# Reshaping a nanobody's grip on a Porphyromonas gulae sorting domain

The target was a T9SS type A sorting domain-containing protein from Porphyromonas gulae, possibly just one domain of it, and the binder was a 119-residue nanobody. Every structure here was predicted, and every statement about binding was inferred from those models without any measurement.

Target sequence: MDVTAVESGTGTSIRYEDGHLVWDEPVFSRVLLYDMQGRCVFRAETVGMNAVDLKSSLPAGIYLYRADDASGSRYSGKVNISQ

Starting nanobody: QVQLQESGGGLVQAGGSLRLSCAASGSTISTYKMGWYRQAPGKLRELVAAISSNGRTNYADSVKGRFTISRDNAKNTVYLQMNSLKAEDTAVYYCNARRFSGGRYEKYWGQGTQVTVSS

Modelled complex:
């Protein structure tokens, strides 16, 4: 139930580019994607990273992301994965 | 680490041509995906053309057949040849370099160059 929209400021939104999830600052320790049915379809440990390769296994569509930083803050949003 | 400098913008009559250049410094562009984006006043920045490190090209529908992106890795430069220009091509044009490597995403922008197409 933790909604951290107030902490989704500069550098914290996750976007899709060329088969990757990308964000501006390497602040997240873990990134997850969920499909529209709530199933976790992607998970990665991301310490020191600002991009992760999705390996092109996911169908095109809208997904929900969840990202955790080292301080325990959680971030969420939508990302549109295209083919 | 990569610095991008656009040039070649200016005022041109509709139907005319311009060639934009994007000179890179600080690192070679050979492993980067390069692109041109544009932004007109009051509008969102949009992709115009991109060229992968392998030379594969991609164009916005609105410019296909009129614009050509190319790269010269030896000169560390990317070009946009713009032919048959229309008033709706008026915008600031930005050069962009992107690379994914080992969990690192690098993105760099130039300062932009104004293109104005008059009738």
């Amino acid at each position: 139930m933790d909604v951290t929209a107030v902490e989704s400021g500069t550098g914290t939104s996750i976007r899709y580019e060329d088969g990757h999830l990308v964000w501006d600052e390497p602040v997240f320790s873990r990134v997850l994607l969920y499909d529209m049915q709530g199933r976790c379809v992607f998970r990665a440990e991301t310490v020191g990273m600002n991009a992760v390769d999705l390996k092109s296994s996911l169908p095109a569509g809208i997904y929900l992301y969840r990202a955790d930083d080292a301080s325990g803050s959680r971030y969420s949003g939508k990302v549109n994965i295209s083919q | 680490q990569v610095q991008l400098q656009e040039s070649g913008g200016g005022l041109v009559q509709a139907g005319g041509s311009l060639r934009l250049s994007c000179a890179a410094s600080g690192s070679t562009i050979s492993t980067y995906k390069m692109g041109w984006y544009r932004q007109a006043p009051g509008k969102l920045r949009e992709l115009v053309a991109a060229i992968s490190s392998n030379g594969r090209t991609n164009y916005a529908d609105s410019v296909k057949g009129r614009f050509t992106i190319s790269r010269d890795n030896a000169k560390n430069t990317v070009y946009l040849q713009m032919n048959s220009l229309k008033a709706e091509d008026t915008a600031v044009y930005y050069c962009n370099a992107r690379r994914f490597s080992g969990g690192r995403y690098e993105k760099y922008w130039g300062q932009g160059t104004q293109v104005t197409v008059s009738s």

Residues are numbered sequentially along each chain, without an antibody numbering scheme. The starting design sat on the target mainly through CDR3. Its Phe100 lay against target Glu17, His20, Val22 and Ala51, with Tyr105 alongside on Glu17 and Val22, while the backbone of Gly103 hydrogen-bonded to that of target Asn50 and Ala51. Nanobody Arg98, Lys107 and, from CDR1, Lys33 formed salt bridges to an acidic patch made of target Glu17 and Asp18.

Every swap below was in the nanobody, and each mutant was compared with the baseline, the best design up to that point.

## 1. Arg98Asn and Gly103Ile

Arg98 had paired with target Glu17 and Asp18, and Gly103 had made the backbone bonds to target Asn50 and Ala51. These swaps likely disfavored complex formation, and the starting design stayed as the baseline. The mutant could not be placed reliably. Asparagine has no charge to offer the acidic patch, a plausible cost, though the isoleucine may have contributed.

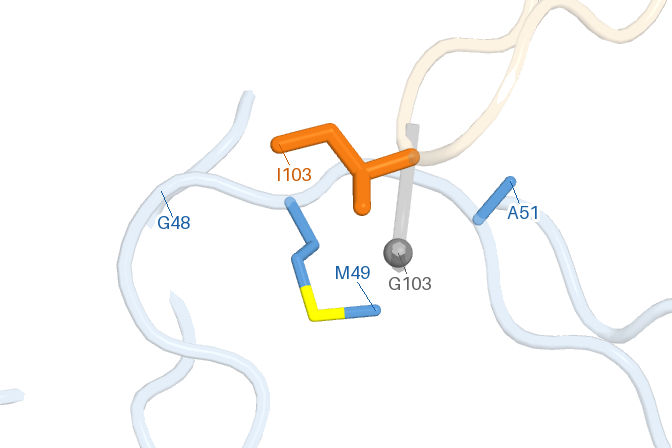
Gly103Ile near target Gly48, Met49 and Ala51, with the old side chain in gray, the new one in orange and target residues in blue. Throughout, dashed lines are the polar contacts of just the one model drawn; a bond that most other predictions lack is treated as absent in the text.

## 2. Arg98Lys, Phe100Arg, Gly103Asp and Arg104Ala

This mutant altered the Arg98 salt bridges, the Phe100 packing site and the backbone-bonded Gly103, along with Arg104, which only grazed target Gly48, Asn50 and Ala51. Predicted affinity turned out much lower, and the swaps were dropped. No convincing complex emerged. I suspect a charged arginine sat poorly against target Val22 and Ala51, but four simultaneous changes left that unsettled.

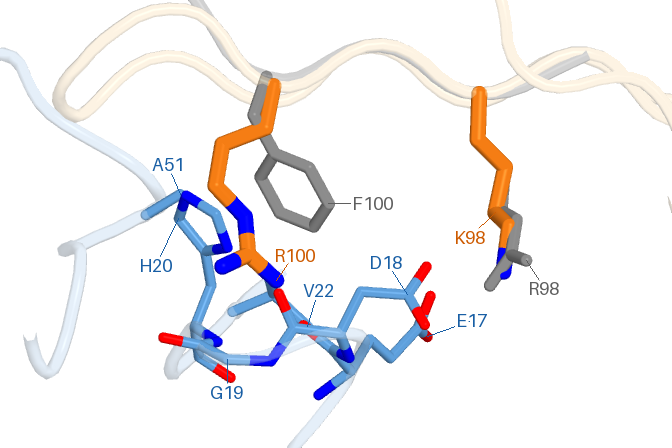
Phe100Arg and Arg98Lys, laid onto the earlier pose, near target Glu17, Asp18, His20 and Val22.

## 3. Phe100Tyr and Gly103Arg

Phe100 had covered the patch around target His20 and Val22, and Gly103 had lain along Asn50 and Ala51. Modelled binding was diminished, so the baseline stood. Tyr100 gained a hydrogen bond to target Glu17, while Arg103 rested on Met49 and bonded to the Val47 backbone. However, both lost their hold on target Ala51, which may have outweighed those gains.

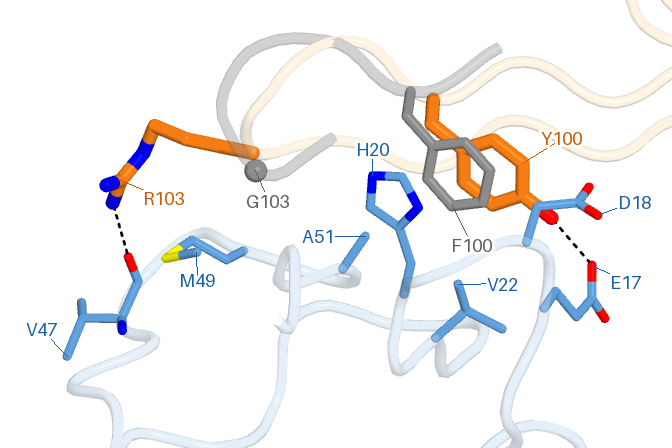
Phe100Tyr and Gly103Arg among target Glu17, His20, Val22, Val47, Met49 and Ala51.

## 4. Lys33Pro, Arg56Asn, Arg98Ala and Tyr105Leu

Lys33 and Arg98 had engaged the acidic patch, Tyr105 had touched target Glu17, Val22 and Asn50, and Arg56 in CDR2 had no lasting partner. The set was predicted to underperform the baseline badly and was discarded. Its position on the target was uncertain, probably because it gave up two positive charges and an aromatic ring at once.

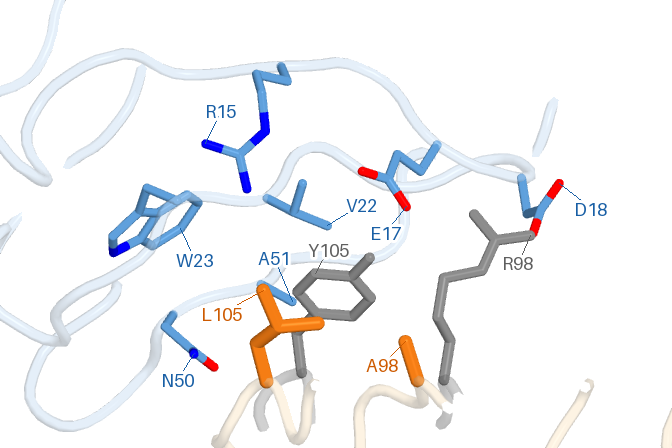
Tyr105Leu and Arg98Ala, laid onto the earlier pose, near target Glu17, Asp18, Val22 and Asn50.

## 5. Gly103Tyr and Arg104Gln

Gly103 had bonded to the backbone of target Asn50 and Ala51, which Arg104 merely brushed. I'd call this pair a predicted loser for binding, and it was not kept. There was no dependable pose to explain why. Replacing a flexible glycine might have changed how the loop settled, but the glutamine could not be excused.

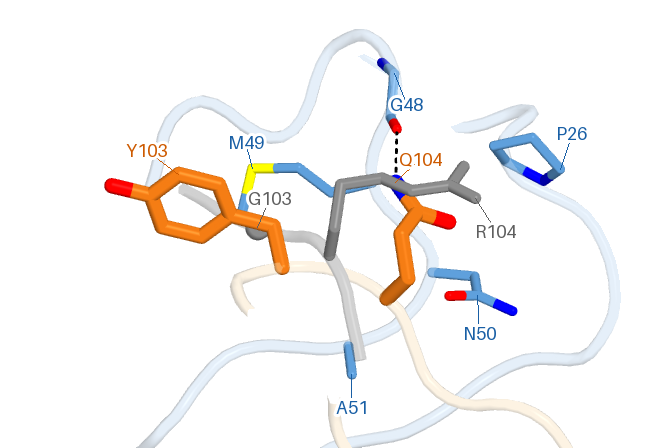
Gly103Tyr and Arg104Gln beside target Gly48, Met49, Asn50 and Ala51.

## 6. Phe100Pro and Tyr105Arg

The two original rings had both leaned on target Glu17 and Val22. Replacing them likely disfavored complex formation strongly, and the baseline was unchanged. The model found no settled docking position. Proline restricts the backbone and arginine brings charge to a partly nonpolar surface, so either could have spoiled the packing.

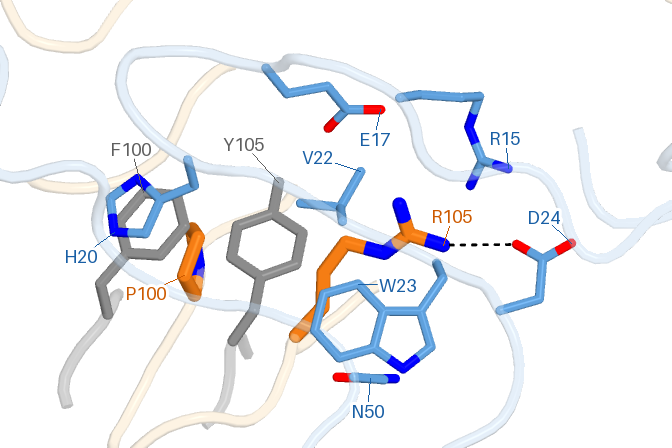
Tyr105Arg and Phe100Pro near target Arg15, Glu17, His20 and Val22.

## 7. Lys33Tyr and Arg104Val

Lys33 had formed a salt bridge with target Asp18, whereas Arg104 had been peripheral. Computed affinity came out far lower, and neither swap was retained. The binding mode became unclear. Losing the lysine's ion pair was the more obvious suspect, although the mutant also shed positive charge at 104.

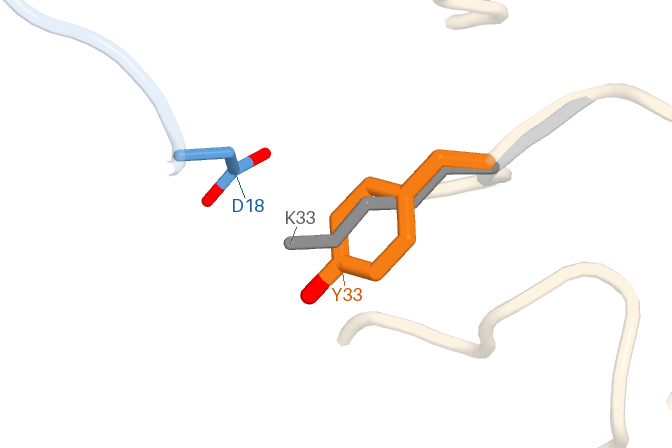
Lys33Tyr, laid onto the earlier pose, beside target Asp18.

## 8. Arg98Lys and Phe100Val

Arg98 had reached both target Glu17 and Asp18, and Phe100 had spread from Glu17 and His20 to Val22 and Ala51. Predicted binding was enhanced, and this mutant became the baseline.

Lys98 paired only with target Glu17, and Val100 rested on His20. Nanobody Tyr105 also lost its hydrogen bond and packing with target Glu17, and Lys107 lost its salt bridge there. The thinner contacts did not explain the gain. Perhaps a compact valine let CDR3 seat more comfortably.

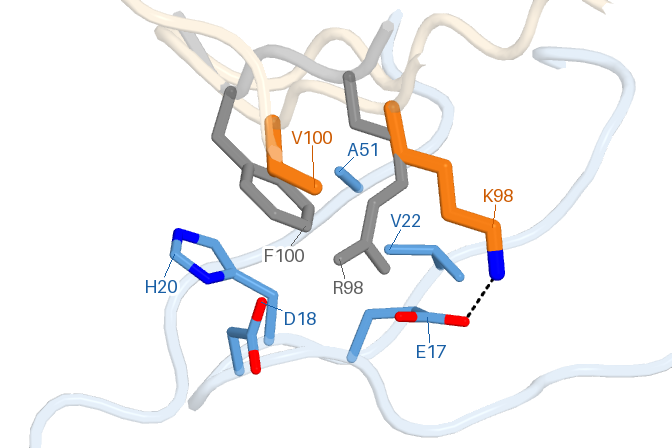
Phe100Val and Arg98Lys facing target Glu17, Asp18, His20, Val22 and Ala51.

## 9. Gly103Thr and Arg104His

Gly103 had still held target Asn50 and Ala51 through its backbone, with Arg104 skimming the same residues. The pair outperformed the baseline in the prediction and was carried forward.

Thr103 kept the backbone bonds and added packing against target Met49, while His104 remained marginal. Threonine favors an extended backbone, which may have suited this pairing, though the swaps were not separated. The nanobody also shifted, and its Lys33 let go of target Asp18. In the new baseline, Lys33 paired with target Glu17 and Lys107 with target Asp24.

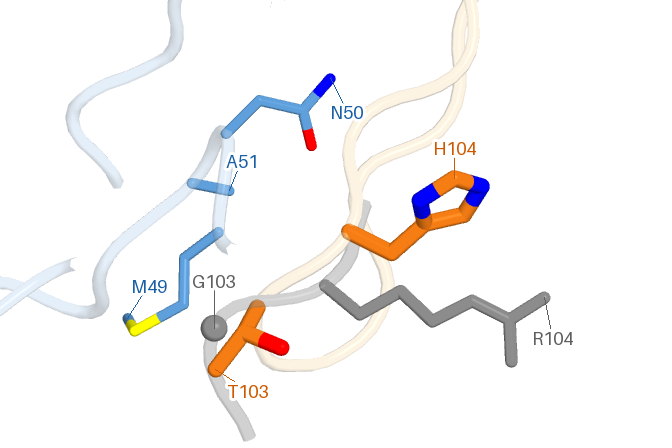
Gly103Thr and Arg104His alongside target Met49, Asn50 and Ala51.

## 10. Val100His and Tyr105Leu

Val100 had by now settled on target His20 and Val22. Tyr105 lay against target Val22, Trp23 and Asn50, with a backbone hydrogen bond to Asn50. I'd call these swaps a heavy loser for predicted binding, and both were dropped. No trustworthy arrangement was found. A polar histidine and the loss of the flat tyrosine ring may each have weakened the packing around Val22.

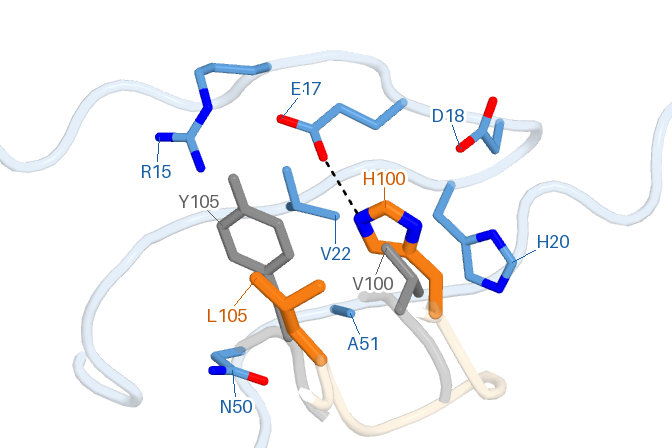
Tyr105Leu and Val100His near target Glu17, His20, Val22 and Asn50.

## 11. Thr103Tyr and Lys107Asn

Thr103 had touched target Met49 and bonded to Asn50 and Ala51. Lys107 had paired with target Asp24, close to the like-charged Arg15. The swaps likely left complex formation about unaffected, so the baseline stayed.

Tyr103 preserved the threonine's contacts, so a large side chain could evidently fit there. Asn107 hardly reached either target residue, and nanobody Lys98 lost its bridge to target Glu17. Relief from the repulsion with Arg15 may have offset the missing attractions.

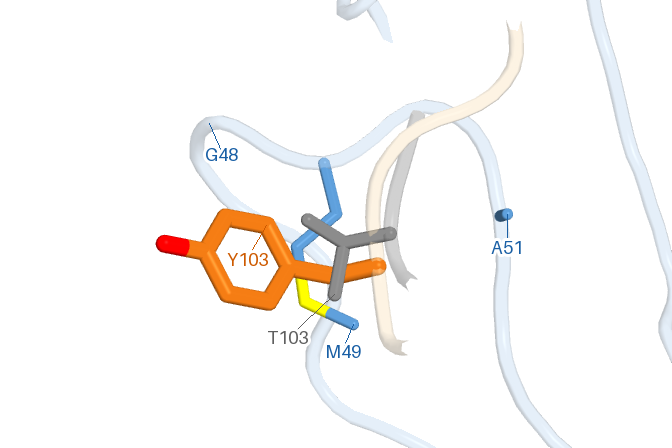
Thr103Tyr next to target Gly48, Met49 and Ala51.

## 12. Lys33Arg and Thr103Ser

Lys33 had been paired with target Glu17, and Thr103 had lain against Met49, Asn50 and Ala51. Predicted affinity turned out lower, and the mutant was set aside. Ser103 made the same contacts as threonine, but Arg33 only grazed target Glu17. That lost salt bridge was the visible cost, suggesting that side-chain geometry mattered at 33 as well as charge.

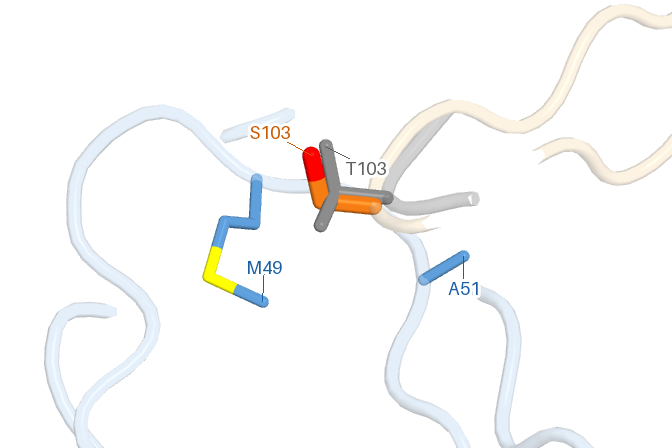
Thr103Ser beside target Met49 and Ala51.

## 13. Lys33Arg and Tyr105Asn

Here the Lys33 bridge to target Glu17 was altered together with the Tyr105 packing on target Val22, Trp23 and Asn50. Modelled binding was greatly diminished, and the baseline held. This time no credible pose remained. Since Lys33Arg had done less harm alongside Thr103Ser, the small, polar Asn105 probably accounted for the additional damage.

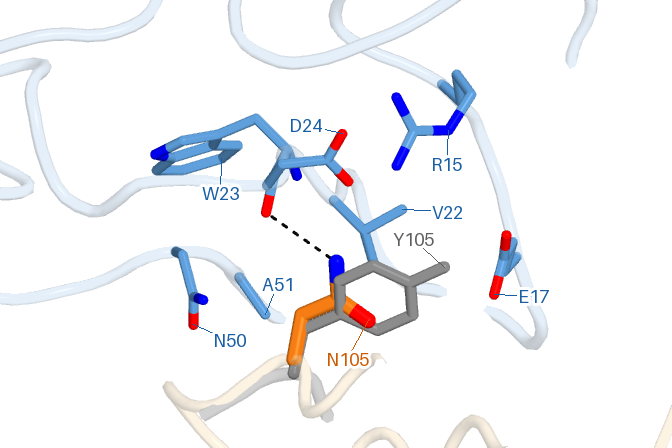
Tyr105Asn near target Val22, Trp23, Asp24 and Asn50.

## 14. Thr103Met and Tyr105Trp

Thr103 had rested on target Met49, Tyr105 on Val22, Trp23 and Asn50, and both had made backbone bonds to the target. The pair was computed to underperform the baseline and was not adopted. Yet Met103 retained its predecessor's contacts, and Trp105 added packing on target Glu17 and a hydrogen bond to Asp24. The contacts gave no reason for the decline, and a fuller interface was no guarantee of a better prediction.

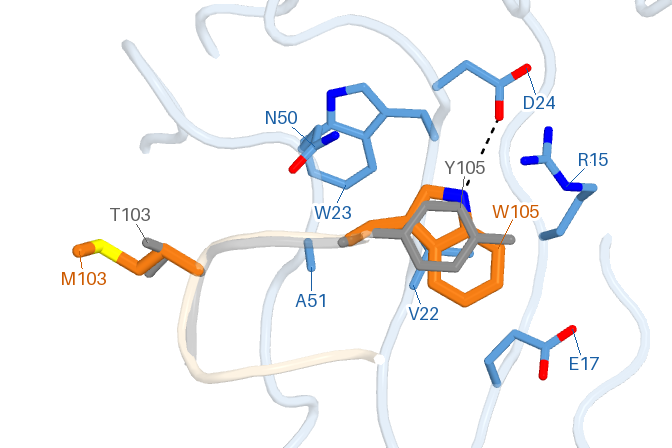
Tyr105Trp and Thr103Met with target Glu17, Val22, Trp23, Asp24 and Asn50.

## 15. Val100Thr and Tyr105Trp

Val100 had touched target His20 and Val22, sharing the latter with Tyr105. I'd call this combination a severe loser in the prediction, and it went no further. Thr100 kept target His20 but lost Val22, while Trp105 gained Glu17 and lost Trp23. The fall was larger than with the previous tryptophan mutant. Threonine is nearly valine's shape, so its hydroxyl was probably unwelcome where a methyl group had been.

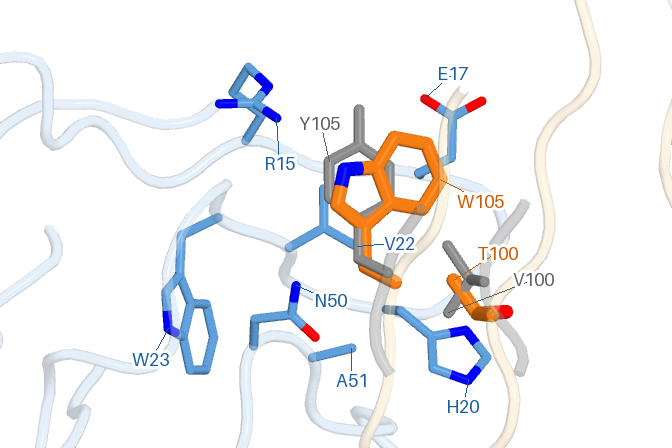
Tyr105Trp and Val100Thr facing target Glu17, His20, Val22, Trp23 and Asn50.

## 16. Gly102Val and His104Asp

Gly102 had only skimmed target His20 and Ala51, and His104 had done the same at Asn50 and Ala51. These swaps likely disfavored complex formation by a wide margin and were discarded. The new contacts were just as light, with Val102 brushing target Ala51, Val52 and Asp53, and explained little. The loop may have needed glycine's flexibility at 102, or an aspartate may have been ill suited to this acidic surface.

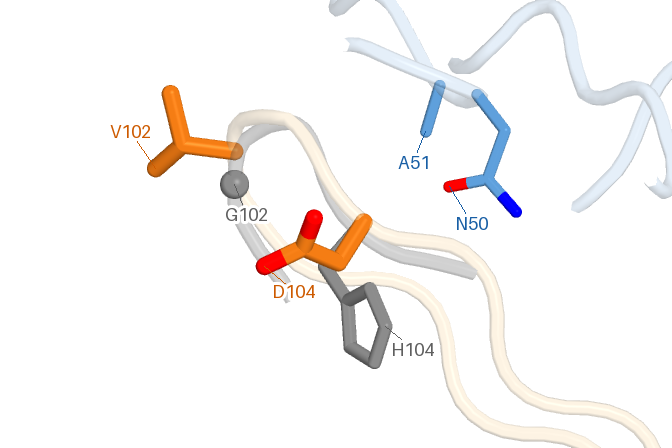
Gly102Val and His104Asp near target Asn50 and Ala51.

## 17. Ala50Asp, Arg56Met, Lys98Arg and Lys107Arg

The nanobody's Ala50 and Arg56, both in CDR2, had no steady partners. Lys98 had paired with target Glu17, and Lys107 with Asp24, near Arg15. Predicted affinity turned out higher, and all four swaps entered the baseline.

Arg98 both packed against target Glu17 and paired with it. Arg107 bridged target Glu7 as well as Asp24, though it remained close to Arg15, and nanobody Lys33 regained target Asp18. Arginine's broad charged group plausibly helped extend this network. The CDR2 residues stayed off the target, but an indirect contribution could not be excluded.

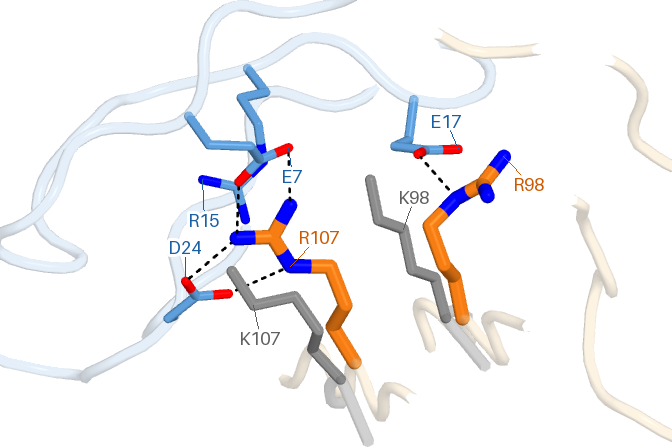
Lys107Arg and Lys98Arg among target Glu7, Arg15, Glu17 and Asp24.

## 18. Arg98Ala, Thr103Gly, Tyr105Leu and Arg107Lys

Arg98 had held target Glu17, and Arg107 had held Glu7 and Asp24. Thr103 and Tyr105 had packed on target Met49 and on Val22, Trp23 and Asn50, respectively. Modelled binding was sharply diminished, and the baseline was kept. The nanobody no longer docked with any certainty, presumably because charge pairing and packing were stripped back together.

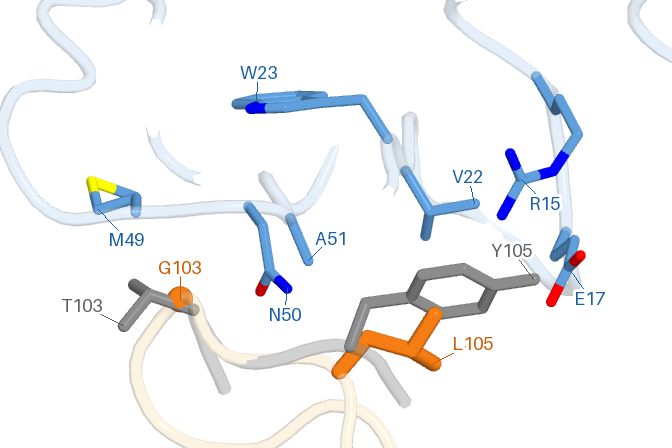
Tyr105Leu and Thr103Gly near target Val22, Trp23, Met49, Asn50 and Ala51.

## 19. Lys33Pro and Val100Ile

Lys33 had bridged target Glu17 and Asp18, and Val100 had sat on His20 and Val22. This pair fell short of the baseline in the prediction and was dropped. Pro33 made no lasting contact, while Ile100 extended its packing to target Glu17. The pose moved, so that nanobody Tyr105 again packed on and hydrogen-bonded to target Glu17, while Arg98 lost its packing there. These gains apparently could not replace the lysine's salt bridges, though the isoleucine might have carried its own cost.

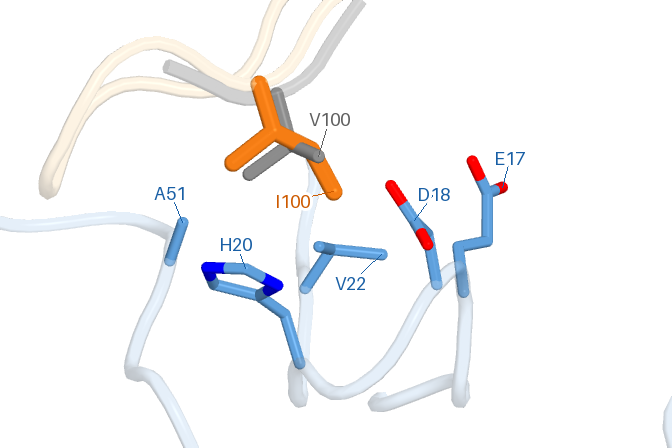
Val100Ile facing target Glu17, Asp18, His20, Val22 and Ala51.

## The best design

Mutant 17 was the best overall, with predicted binding far better than the starting design's and a moderately confident interface. It differed from the start by Ala50Asp, Arg56Met, Phe100Val, Gly103Thr, Arg104His and Lys107Arg, position 98 having returned to arginine. Beyond the CDRs, its framework residues Leu44 and Glu46 rested on target Val6 and Thr4, respectively.

Final nanobody: QVQLQESGGGLVQAGGSLRLSCAASGSTISTYKMGWYRQAPGKLRELVADISSNGMTNYADSVKGRFTISRDNAKNTVYLQMNSLKAEDTAVYYCNARRVSGTHYERYWGQGTQVTVSS

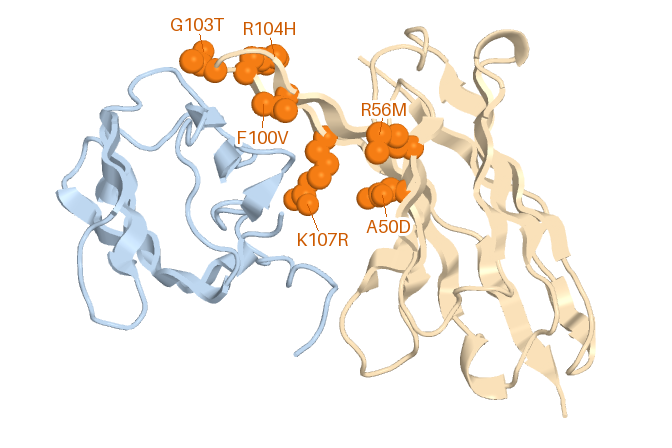
The whole final complex, with the target in pale blue, the nanobody in pale orange and the side chains that differ from the start as orange spheres.

## What this target wants

The predictions favored positive side chains facing the target's acidic residues: Lys33 toward Glu17 and Asp18, arginine or lysine at 98 toward Glu17, and Arg107 toward Glu7 and Asp24. Position 107 looked the most forgiving, perhaps because target Arg15 lay nearby.

For packing, they favored a compact, nonpolar valine at 100 on target His20 and Val22, and a tyrosine at 105 on target Val22, Trp23 and Asn50. Position 103 did best when its backbone paired with target Asn50 and Ala51 and its side chain touched Met49, as threonine's did. Tyrosine also appeared tolerable there.

The predictions went against every mutant that replaced Lys33 or Tyr105, removed the charge at 98, put a polar residue or proline at 100, or introduced an aspartate into CDR3. Because swaps always came in groups, these are tendencies rather than isolated effects. Extra contacts alone, such as those of a tryptophan at 105, were not enough to improve predicted binding.